The target is an archaeal methylated-DNA--[protein]-cysteine S-methyltransferase.

Target sequence: MQKIFSYLGFEVLVRFSKGRLVRVELTGRRSNATELPDFKPGLSTFGHFDSSVMKAAMKIPVGRVTTYMALADAAGRQKAARAAGNVMAKNPYAIVVPCHRVIRSDLSLGGYFYGTEIKRGLLEGEGVKFKGDKVEKEFVIEIHG

Starting minibinder: MIDKEEFIKLLEKRGFDGFKEIIKELRKSKKDTLSKEEIIKLFKKQYGEELSTFTVEFLLKQL

In silico complex, binder last:
């Protein structure tokens, strides 16, 4: 089963299988559908590090960002920004696991499955400010595992 | 039919590290073109069977 929601005017596709949340995706379209509920993803099917990275990412509040390095540290692997980035790249739960709130240590956005324009739009809609192509330093937080 | 090299260039321009494995698999293919269905299968293999076709279609619209 699938349903359409909105998040900050972005259309969000949510898929369920056997009553379980299995995927959340952006369609690339704008929408005024019902606002996306606070769904809880089941993370037990992931390996320990992957689930730890996703849980740490879920602690990033609306209107804040962290770095891939800080995310990896919070998940128990110091100096493992690339490993955390790989987990975020496989994230099947856009928005719900907020990989758009994870950026590079130089405060540039880095990549996003749905494109950097949508990543920026999500962050700006959440209240994050930019100087040029970089997030302003005051919006960067550390998170704890 | 989709031109393989044009699609690889699109993915590379995104600068998203998650596409590196997709690009590797595309480069292993001897084909010059791919169907939409072949590209969808490749993405589902990497990102899961629950990946919607809208995600791949969104990318293809940018060619």
């Amino acid at each position: 089963m699938q349903k359409i929601f909105s998040y900050l005017g972005f259309e969000v596709l949510v898929r369920f299988s056997k009553g379980r949340l299995v995927r959340v995706e952006l369609t690339g379209r704008r929408s005024n559908a019902t606002e996306l509920p606070d769904f809880k993803p089941g993370l037990s099917t992931f390996g320990h590090f992957d689930s730890s990275v996703m849980k740490a990412a879920m602690k990033i509040p609306v209107g804040r960002v962290t770095t891939y390095m800080a995310l990896a540290d919070a998940a128990g692997r110091q100096k493992a920004a690339r490993a955390a980035g790989n987990v975020m790249a496989k994230n099947p739960y856009a928005i719900v696991v907020p990989c758009h709130r994870v950026i590079r240590s130089d405060l540039s956005l880095g990549g996003y499955f749905y494109g950097t324009e949508i990543k920026r739009g999500l962050l700006e809609g959440e209240g994050v400010k930019f100087k040029g192509d970089k997030v302003e330093k005051e919006f960067v937080i550390e998170i704890h595992g | 039919m989709i031109d393989k090299e044009e699609f690889i260039k699109l993915l590379e321009k995104r600068g998203f590290d998650g596409f590196k494995e997709i690009i590797k698999e595309l480069r292993k293919s001897k084909k010059d073109t791919l169907s939409k269905e072949e590209i969808i299968k490749l993405f589902k293999k990497q990102y899961g069977e629950e990946l919607s076709t809208f995600t791949v279609e969104f990318l293809l619209k940018q060619l």

All structures and binding outcomes here are computed predictions, not measurements.

The binder's F16 sits in a loop, nestled against the target's A89, G111, Y112 and F113. After F16→L, does the binder hold on more or less avidly?

Far less avidly, by prediction, and the mutant finds no convincing position on the target. Leucine is still hydrophobic, so this patch probably needs the breadth of an aromatic ring. The starting design remains the current lead.

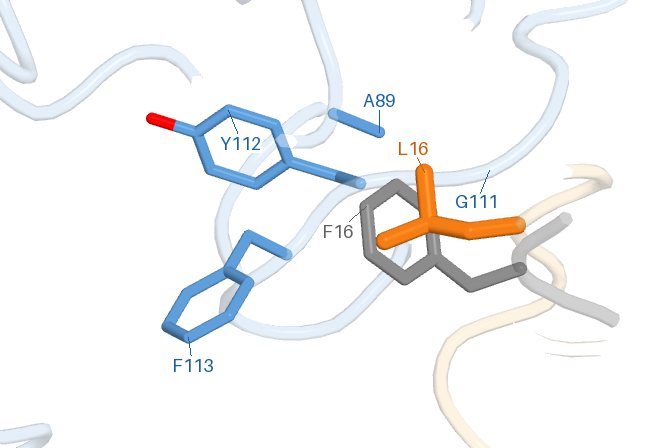
F16→L beside target A89, G111, Y112 and F113, with the old side chain gray, the new one orange and target residues blue. These views use one predicted model apiece and draw its polar contacts as dashes; the text follows the consensus of the predictions, so the two can differ.

In binder helix 3, Y47 leans on target F113 and makes a backbone hydrogen bond to target R23. The binder's loop residue E50 bonds through its backbone to target R15 and touches V22 and R23. Do Y47→F and E50→A together push affinity up or down?

Predicted affinity goes sharply down, with no reliable bound structure. Alanine may be too short to cover target V22 and R23, though the pair leaves the blame unassigned.

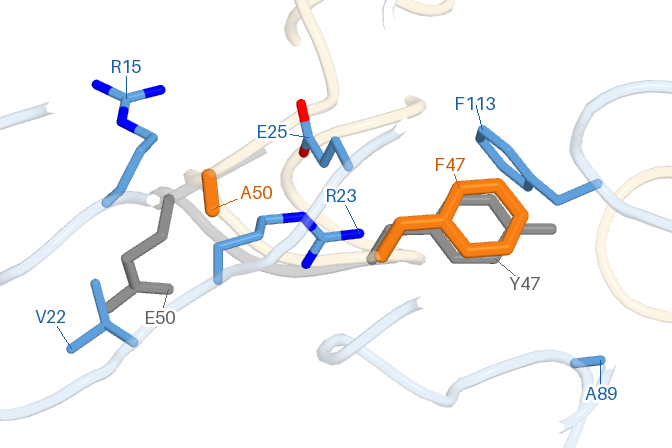
Y47→F and E50→A overlaid on the earlier design's pose, near target R15, V22, R23 and F113.

Now Y47→F comes with T55→S in helix 4. Both old residues touch target F113, and the threonine also hydrogen-bonds to target E25. Does this pair help, hurt or do neither?

It helps predicted binding, and the mutant becomes the current lead. F47 and S55 keep their bonds to target R23 and E25 respectively, and both still touch F113. Position 47 evidently manages without a hydroxyl, but the unchanged contacts don't explain the gain.

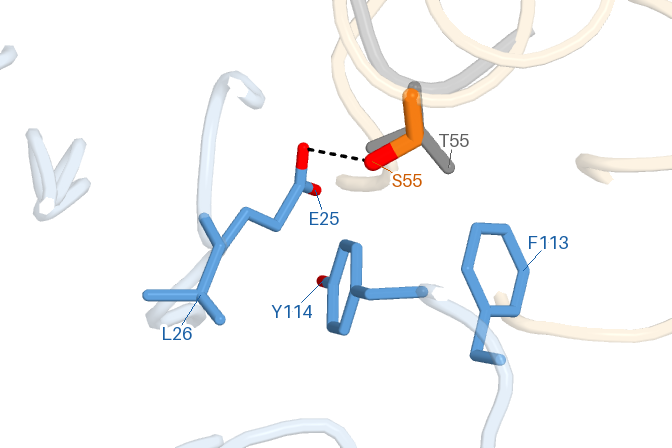
T55→S with target E25, L26, F113 and Y114.

F16→D puts an acid in place of the ring lying on target A89 and G111 to F113, while E50→Y puts a ring beside target R15, V22 and R23. Should we worry about binding?

Yes, it is predicted to worsen greatly, and no dependable complex emerges. Burying a short, charged aspartate where phenylalanine sat is a likely cost, although the edits aren't separated here.

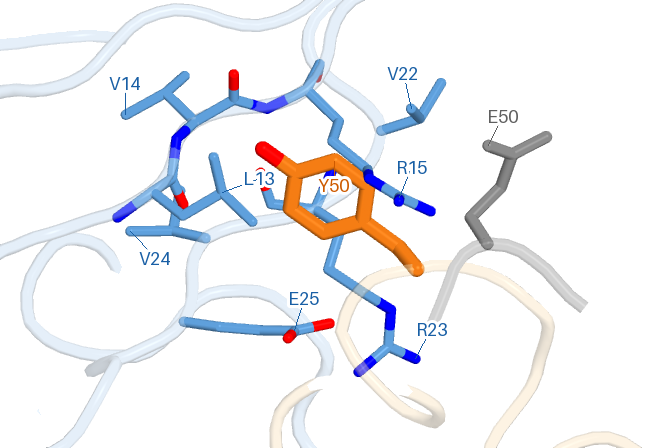
E50→Y superimposed on the earlier design's pose, near target R15, V22 and R23.

The current lead's F47 rests on target F113, with its backbone bonded to target R23. True or false: the F47→Q mutant binds less tightly?

True, and by a wide predicted margin. The glutamine hydrogen-bonds to target R23 and touches K90 but leaves F113. Binder L59 picks up that ring, while binder E50 and L51 lose their packing against target V22 and R23 respectively. A flexible amide seems a poor substitute for ring-to-ring contact.

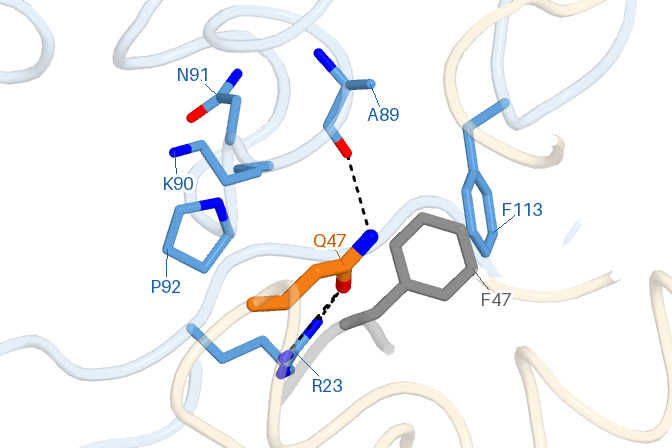
F47→Q among target R23, A89, K90 and F113.

Binder Q46, in helix 3, only grazes target K90, whereas the loop residue S52 hydrogen-bonds to target E25 through both backbone and side chain. Is Q46→E with S52→R a gain or a loss?

A large predicted loss, despite a salt bridge from E46 to target K90 and a new bond from binder R14 to the backbone of target Y114. R52 keeps the backbone bond to E25 but lacks serine's side-chain bond, and brings its positive charge close to target R15. Binder E50 also slips off target V22. Repulsion and the missing bond may outweigh the additions.

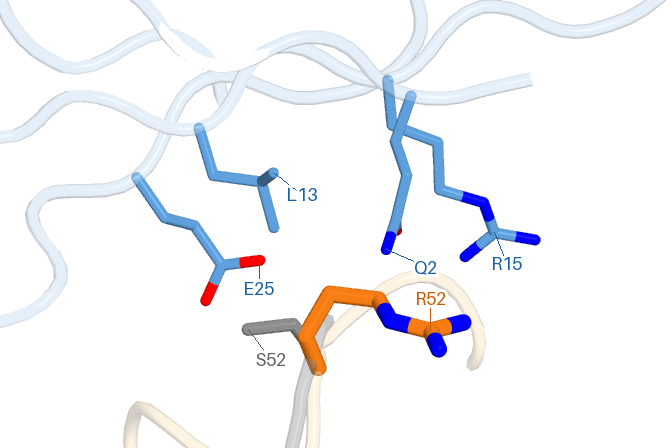
S52→R with target L13, R15 and E25.

F47→E replaces the binder ring against target F113, and E50→Q removes a charge next to target R15, V22 and R23. Is binding more or less avid afterward?

Much less avid, the prediction says, and the binder can't be placed with confidence. A carboxylate probably suits the face of F113 poorly, and neutralizing position 50 could weaken attraction to the target's arginines.

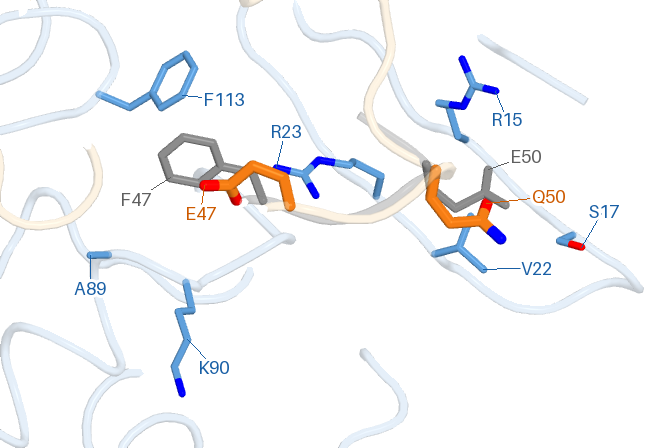
F47→E and E50→Q near target R15, V22, R23 and F113.

F16→E tries a longer acid against target A89 and G111 to F113, paired with E50→Y beside target R15, V22 and R23. Does affinity move up or down?

Computed affinity falls a long way. E16 touches target A89 and Y112 and bonds to the Y112 backbone, but gives up G111 and F113. Y50 keeps the old contacts and adds a hydrogen bond to target S17. That makes the missing ring at position 16 the likelier culprit.

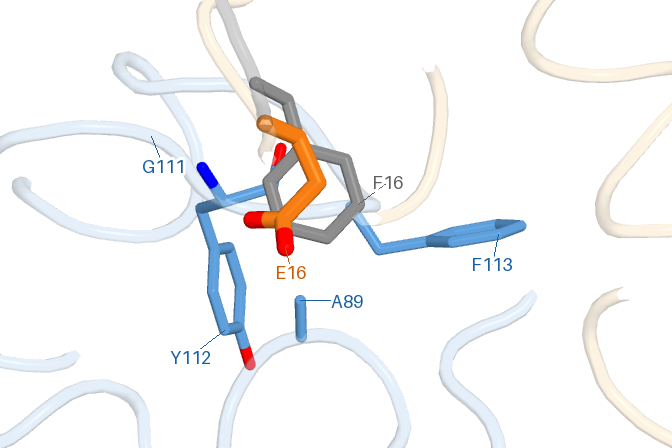
F16→E against target A89, G111, Y112 and F113.

G18, in binder helix 2, just brushes target A89. How would you rate G18→V: helpful, harmful or neutral?

Very harmful to predicted binding, with no well-defined docking left. Glycine has no side chain, so a branched valine may crowd the approach to the target or distort the binder near F16.

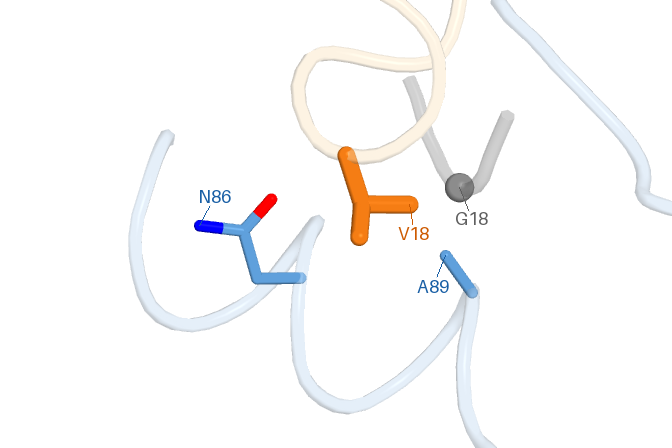
G18→V next to target N86 and A89.

The binder's S55 hydrogen-bonds to target E25 and lies against F113. Is there reason to fear S55→E?

Yes, binding is expected to suffer badly, and the modelled placement becomes uncertain. The edit would set one negative charge beside another, likely turning a hydrogen bond into repulsion.

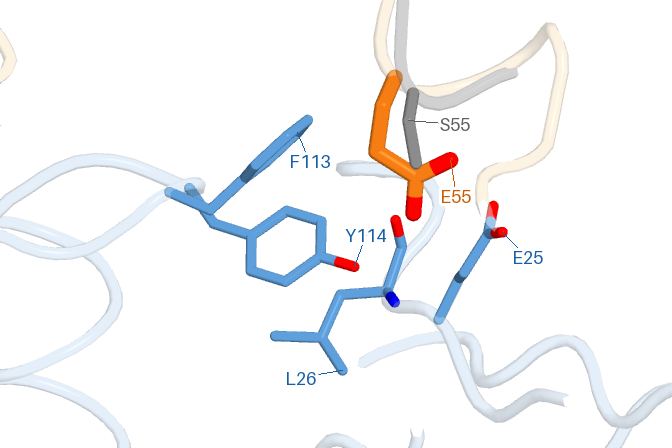
S55→E laid over the earlier design's pose, with target E25, L26 and F113.

F19→V shrinks a helix 2 residue that touches target F113, and S52→N replaces the loop serine bonded to target E25. True or false: this mutant binds less tightly than the current lead?

True, it is predicted to bind far less tightly, without a trustworthy pose. Valine may leave a gap beside F113, or asparagine may fail to reproduce serine's bonding geometry.

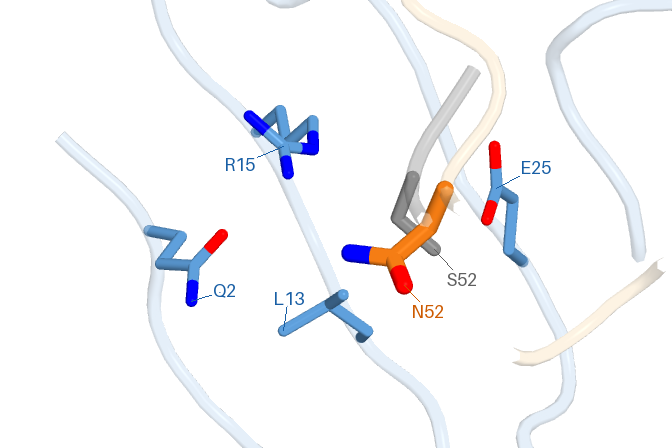
S52→N near target L13, R15 and E25.

Binder F43, in helix 3, presses on target F113, which L59 in helix 4 scarcely reaches. Would you call F43→L with L59→K a gain or a loss?

A heavy loss in the prediction, which settles on no clear binding arrangement. Removing a ring and adding a charge could each spoil the hydrophobic surroundings of F113.

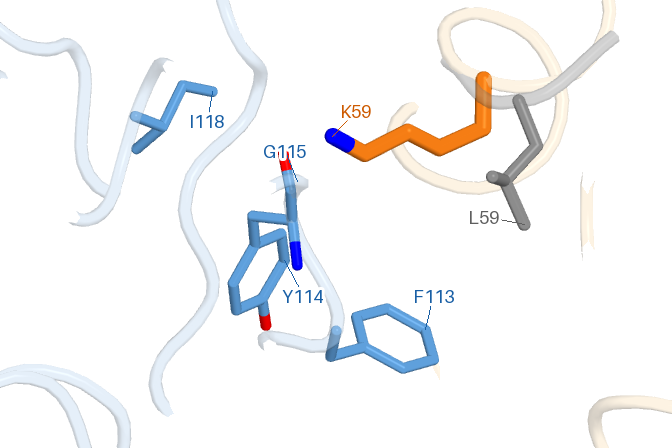
L59→K with target F113, Y114, G115 and I118.

Binder E50 lies along target V22 and R23, its backbone bonded to R15. With E50→R alone, does the binder grip more or less avidly?

Far less avidly, as modelled, and no credible complex forms. A backbone bond needs no particular side chain, so the likelier trouble is a positive charge beside the target's R15 and R23.

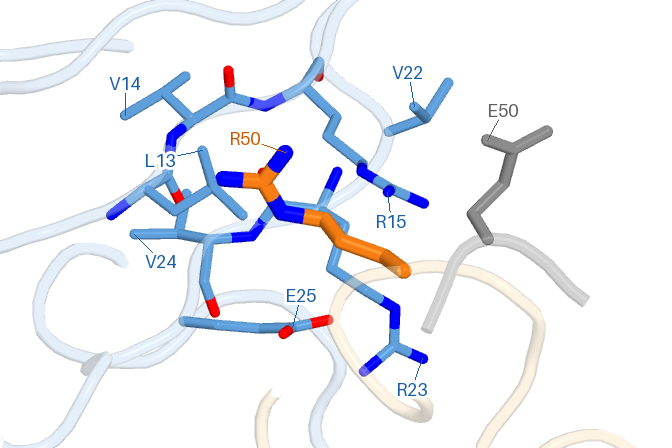
E50→R overlaid on the earlier design's pose, beside target R15, V22 and R23.

S55→Y keeps a hydroxyl at the binder position that bonds to target E25 and touches F113, but mounts it on a ring. Does that send affinity up or down?

Steeply down, by computation, leaving the binding mode unresolved. Serine and threonine both fit here, so tyrosine is probably too bulky, with its hydroxyl too far out to make the same bond.

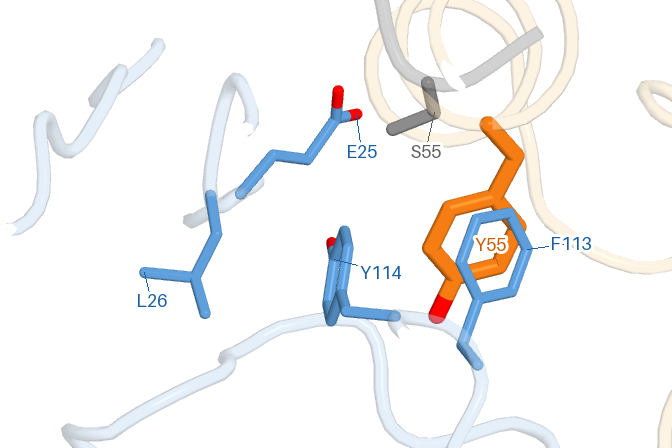
S55→Y placed on the earlier design's pose, among target E25, L26, F113 and Y114.

F54, in binder helix 4, rests against L13 and T27 of the target. Does F54→I help, hurt or change nothing?

It helps, according to the prediction, and joins Y47→F and T55→S in the current lead. I54 keeps target T27 and lets go of L13, while binder S52 now meets target R15 and binder L59 meets F113. The smaller side chain may let the helix settle closer.

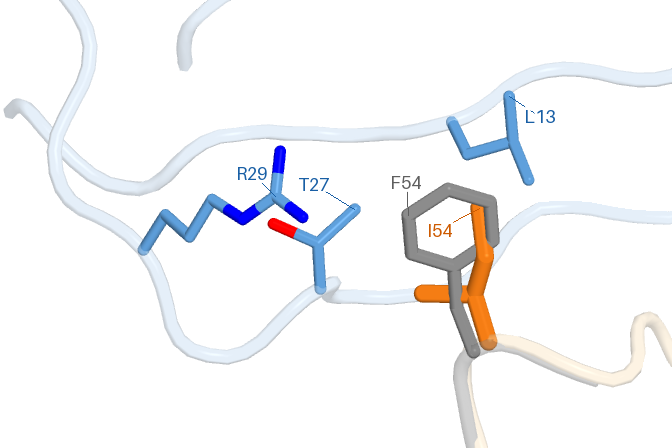
F54→I with target L13, T27 and R29.

Q46→H alters the binder residue that skims target K90, and E50→Y replaces a glutamate that now touches target V22 and bonds through its backbone to R15. Should we expect trouble?

No, predicted binding is about the same, and neither edit is kept. H46 makes a backbone bond to target K90, which binder F47 now touches too. Y50 adds packing against target S17 and R23 and a hydrogen bond to S17. Tyrosine thus looks tolerable here, which further implicates position 16 in the earlier losses involving E50→Y.

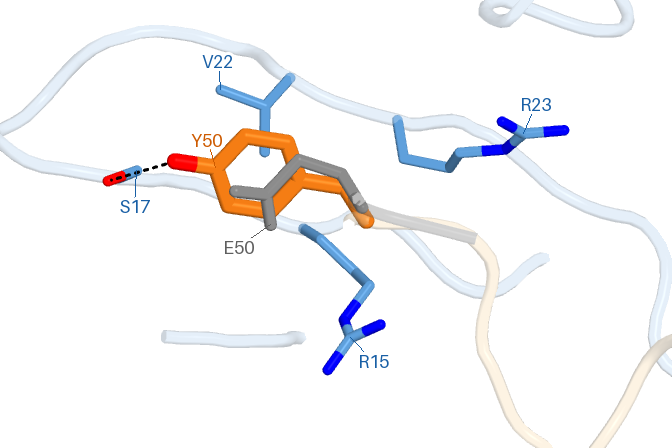
E50→Y alongside target R15, S17, V22 and R23.

In the current lead, L59 sits against target F113. True or false: trimming it with L59→A weakens binding?

True, predicted binding is much weaker, and the mutant has no assured position on the target. Lost hydrophobic contact may matter in this particular sequence, but there is no reliable structure to confirm it.

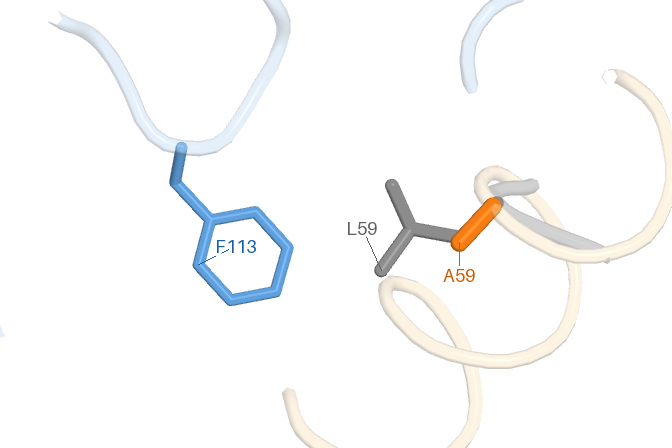
L59→A superimposed on the earlier design's pose, with target F113.

The same L59→A edit beside target F113 now comes with T53→D, at a helix 4 position that has no lasting contact with the target. Gain or loss?

A large predicted gain, and both edits enter the current lead. A59 still touches F113, and D53 still has no steady partner. Binder I54 reaches target R29, and binder S55 packs against target E25 and bonds to the L26 backbone. Meanwhile binder F19 and S55 release F113, and S52 releases target R15.

Since L59→A alone fares so poorly, T53→D makes the difference in this pairing, though it is untested by itself. No direct contact explains it. Perhaps aspartate steadies the start of helix 4, letting the helix reseat around the smaller alanine.

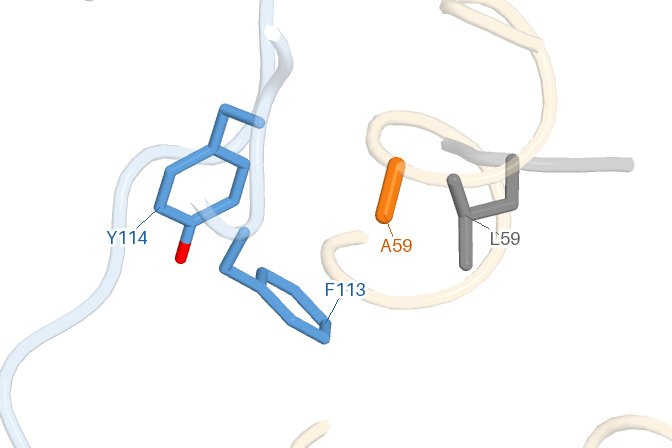
L59→A beside target F113 and Y114.

Binder F47 still lies on target F113 and bonds through its backbone to target R23. In this new setting, does F47→Q make binding more or less avid?

Far less avid once again, by prediction, so the edit is dropped. Q47 keeps both contacts and adds a bond to the backbone of target A89, and binder F19 returns to F113. The contacts alone don't explain the loss, though burying a polar amide in place of a ring may be costly.

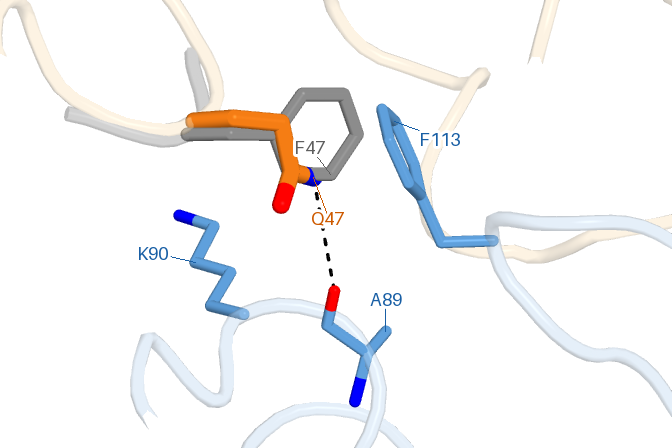
F47→Q near target A89, K90 and F113.

The best design overall carries Y47→F, T53→D, F54→I, T55→S and L59→A. It is predicted to bind far better than the starting design, with a confidently modelled interface.

Final sequence: MIDKEEFIKLLEKRGFDGFKEIIKELRKSKKDTLSKEEIIKLFKKQFGEELSDISVEFALKQL

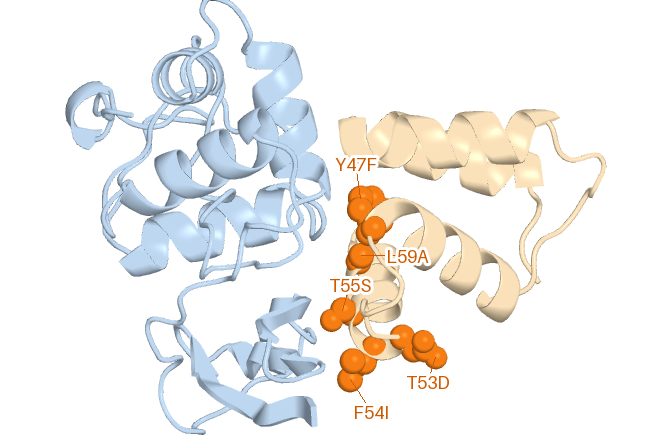
The whole final complex, with the target pale blue, the binder pale orange and side chains that differ from the start as orange spheres.

The predictions favor a binder that surrounds target F113 with hydrophobic side chains, here F16, F43, F47, L51 and A59, while binder R14 bonds to its backbone. Phenylalanine is the best residue tried at binder positions 16 and 47: even leucine fares badly at 16, as does glutamine at 47. Binder F58, never edited, spans target L26 to G28, Y114 and I118.

Along the target's strands, the favored design makes backbone bonds from positions 47, 50 and 52 to target R23, R15 and E25, and offers E25 small hydroxyl side chains at 52 and 55. Binder position 50 takes glutamate and apparently tolerates tyrosine. In helix 4, isoleucine beats phenylalanine at 54, and alanine at 59 is favored only alongside aspartate at 53.

The predictions argue against acids around target F113, an acid facing E25, arginines near target R15 and R23, and added bulk at binder positions 18 and 55. An extra hydrogen bond or salt bridge is no guarantee of better predicted binding, especially when it comes with a lost ring or a clash of charges.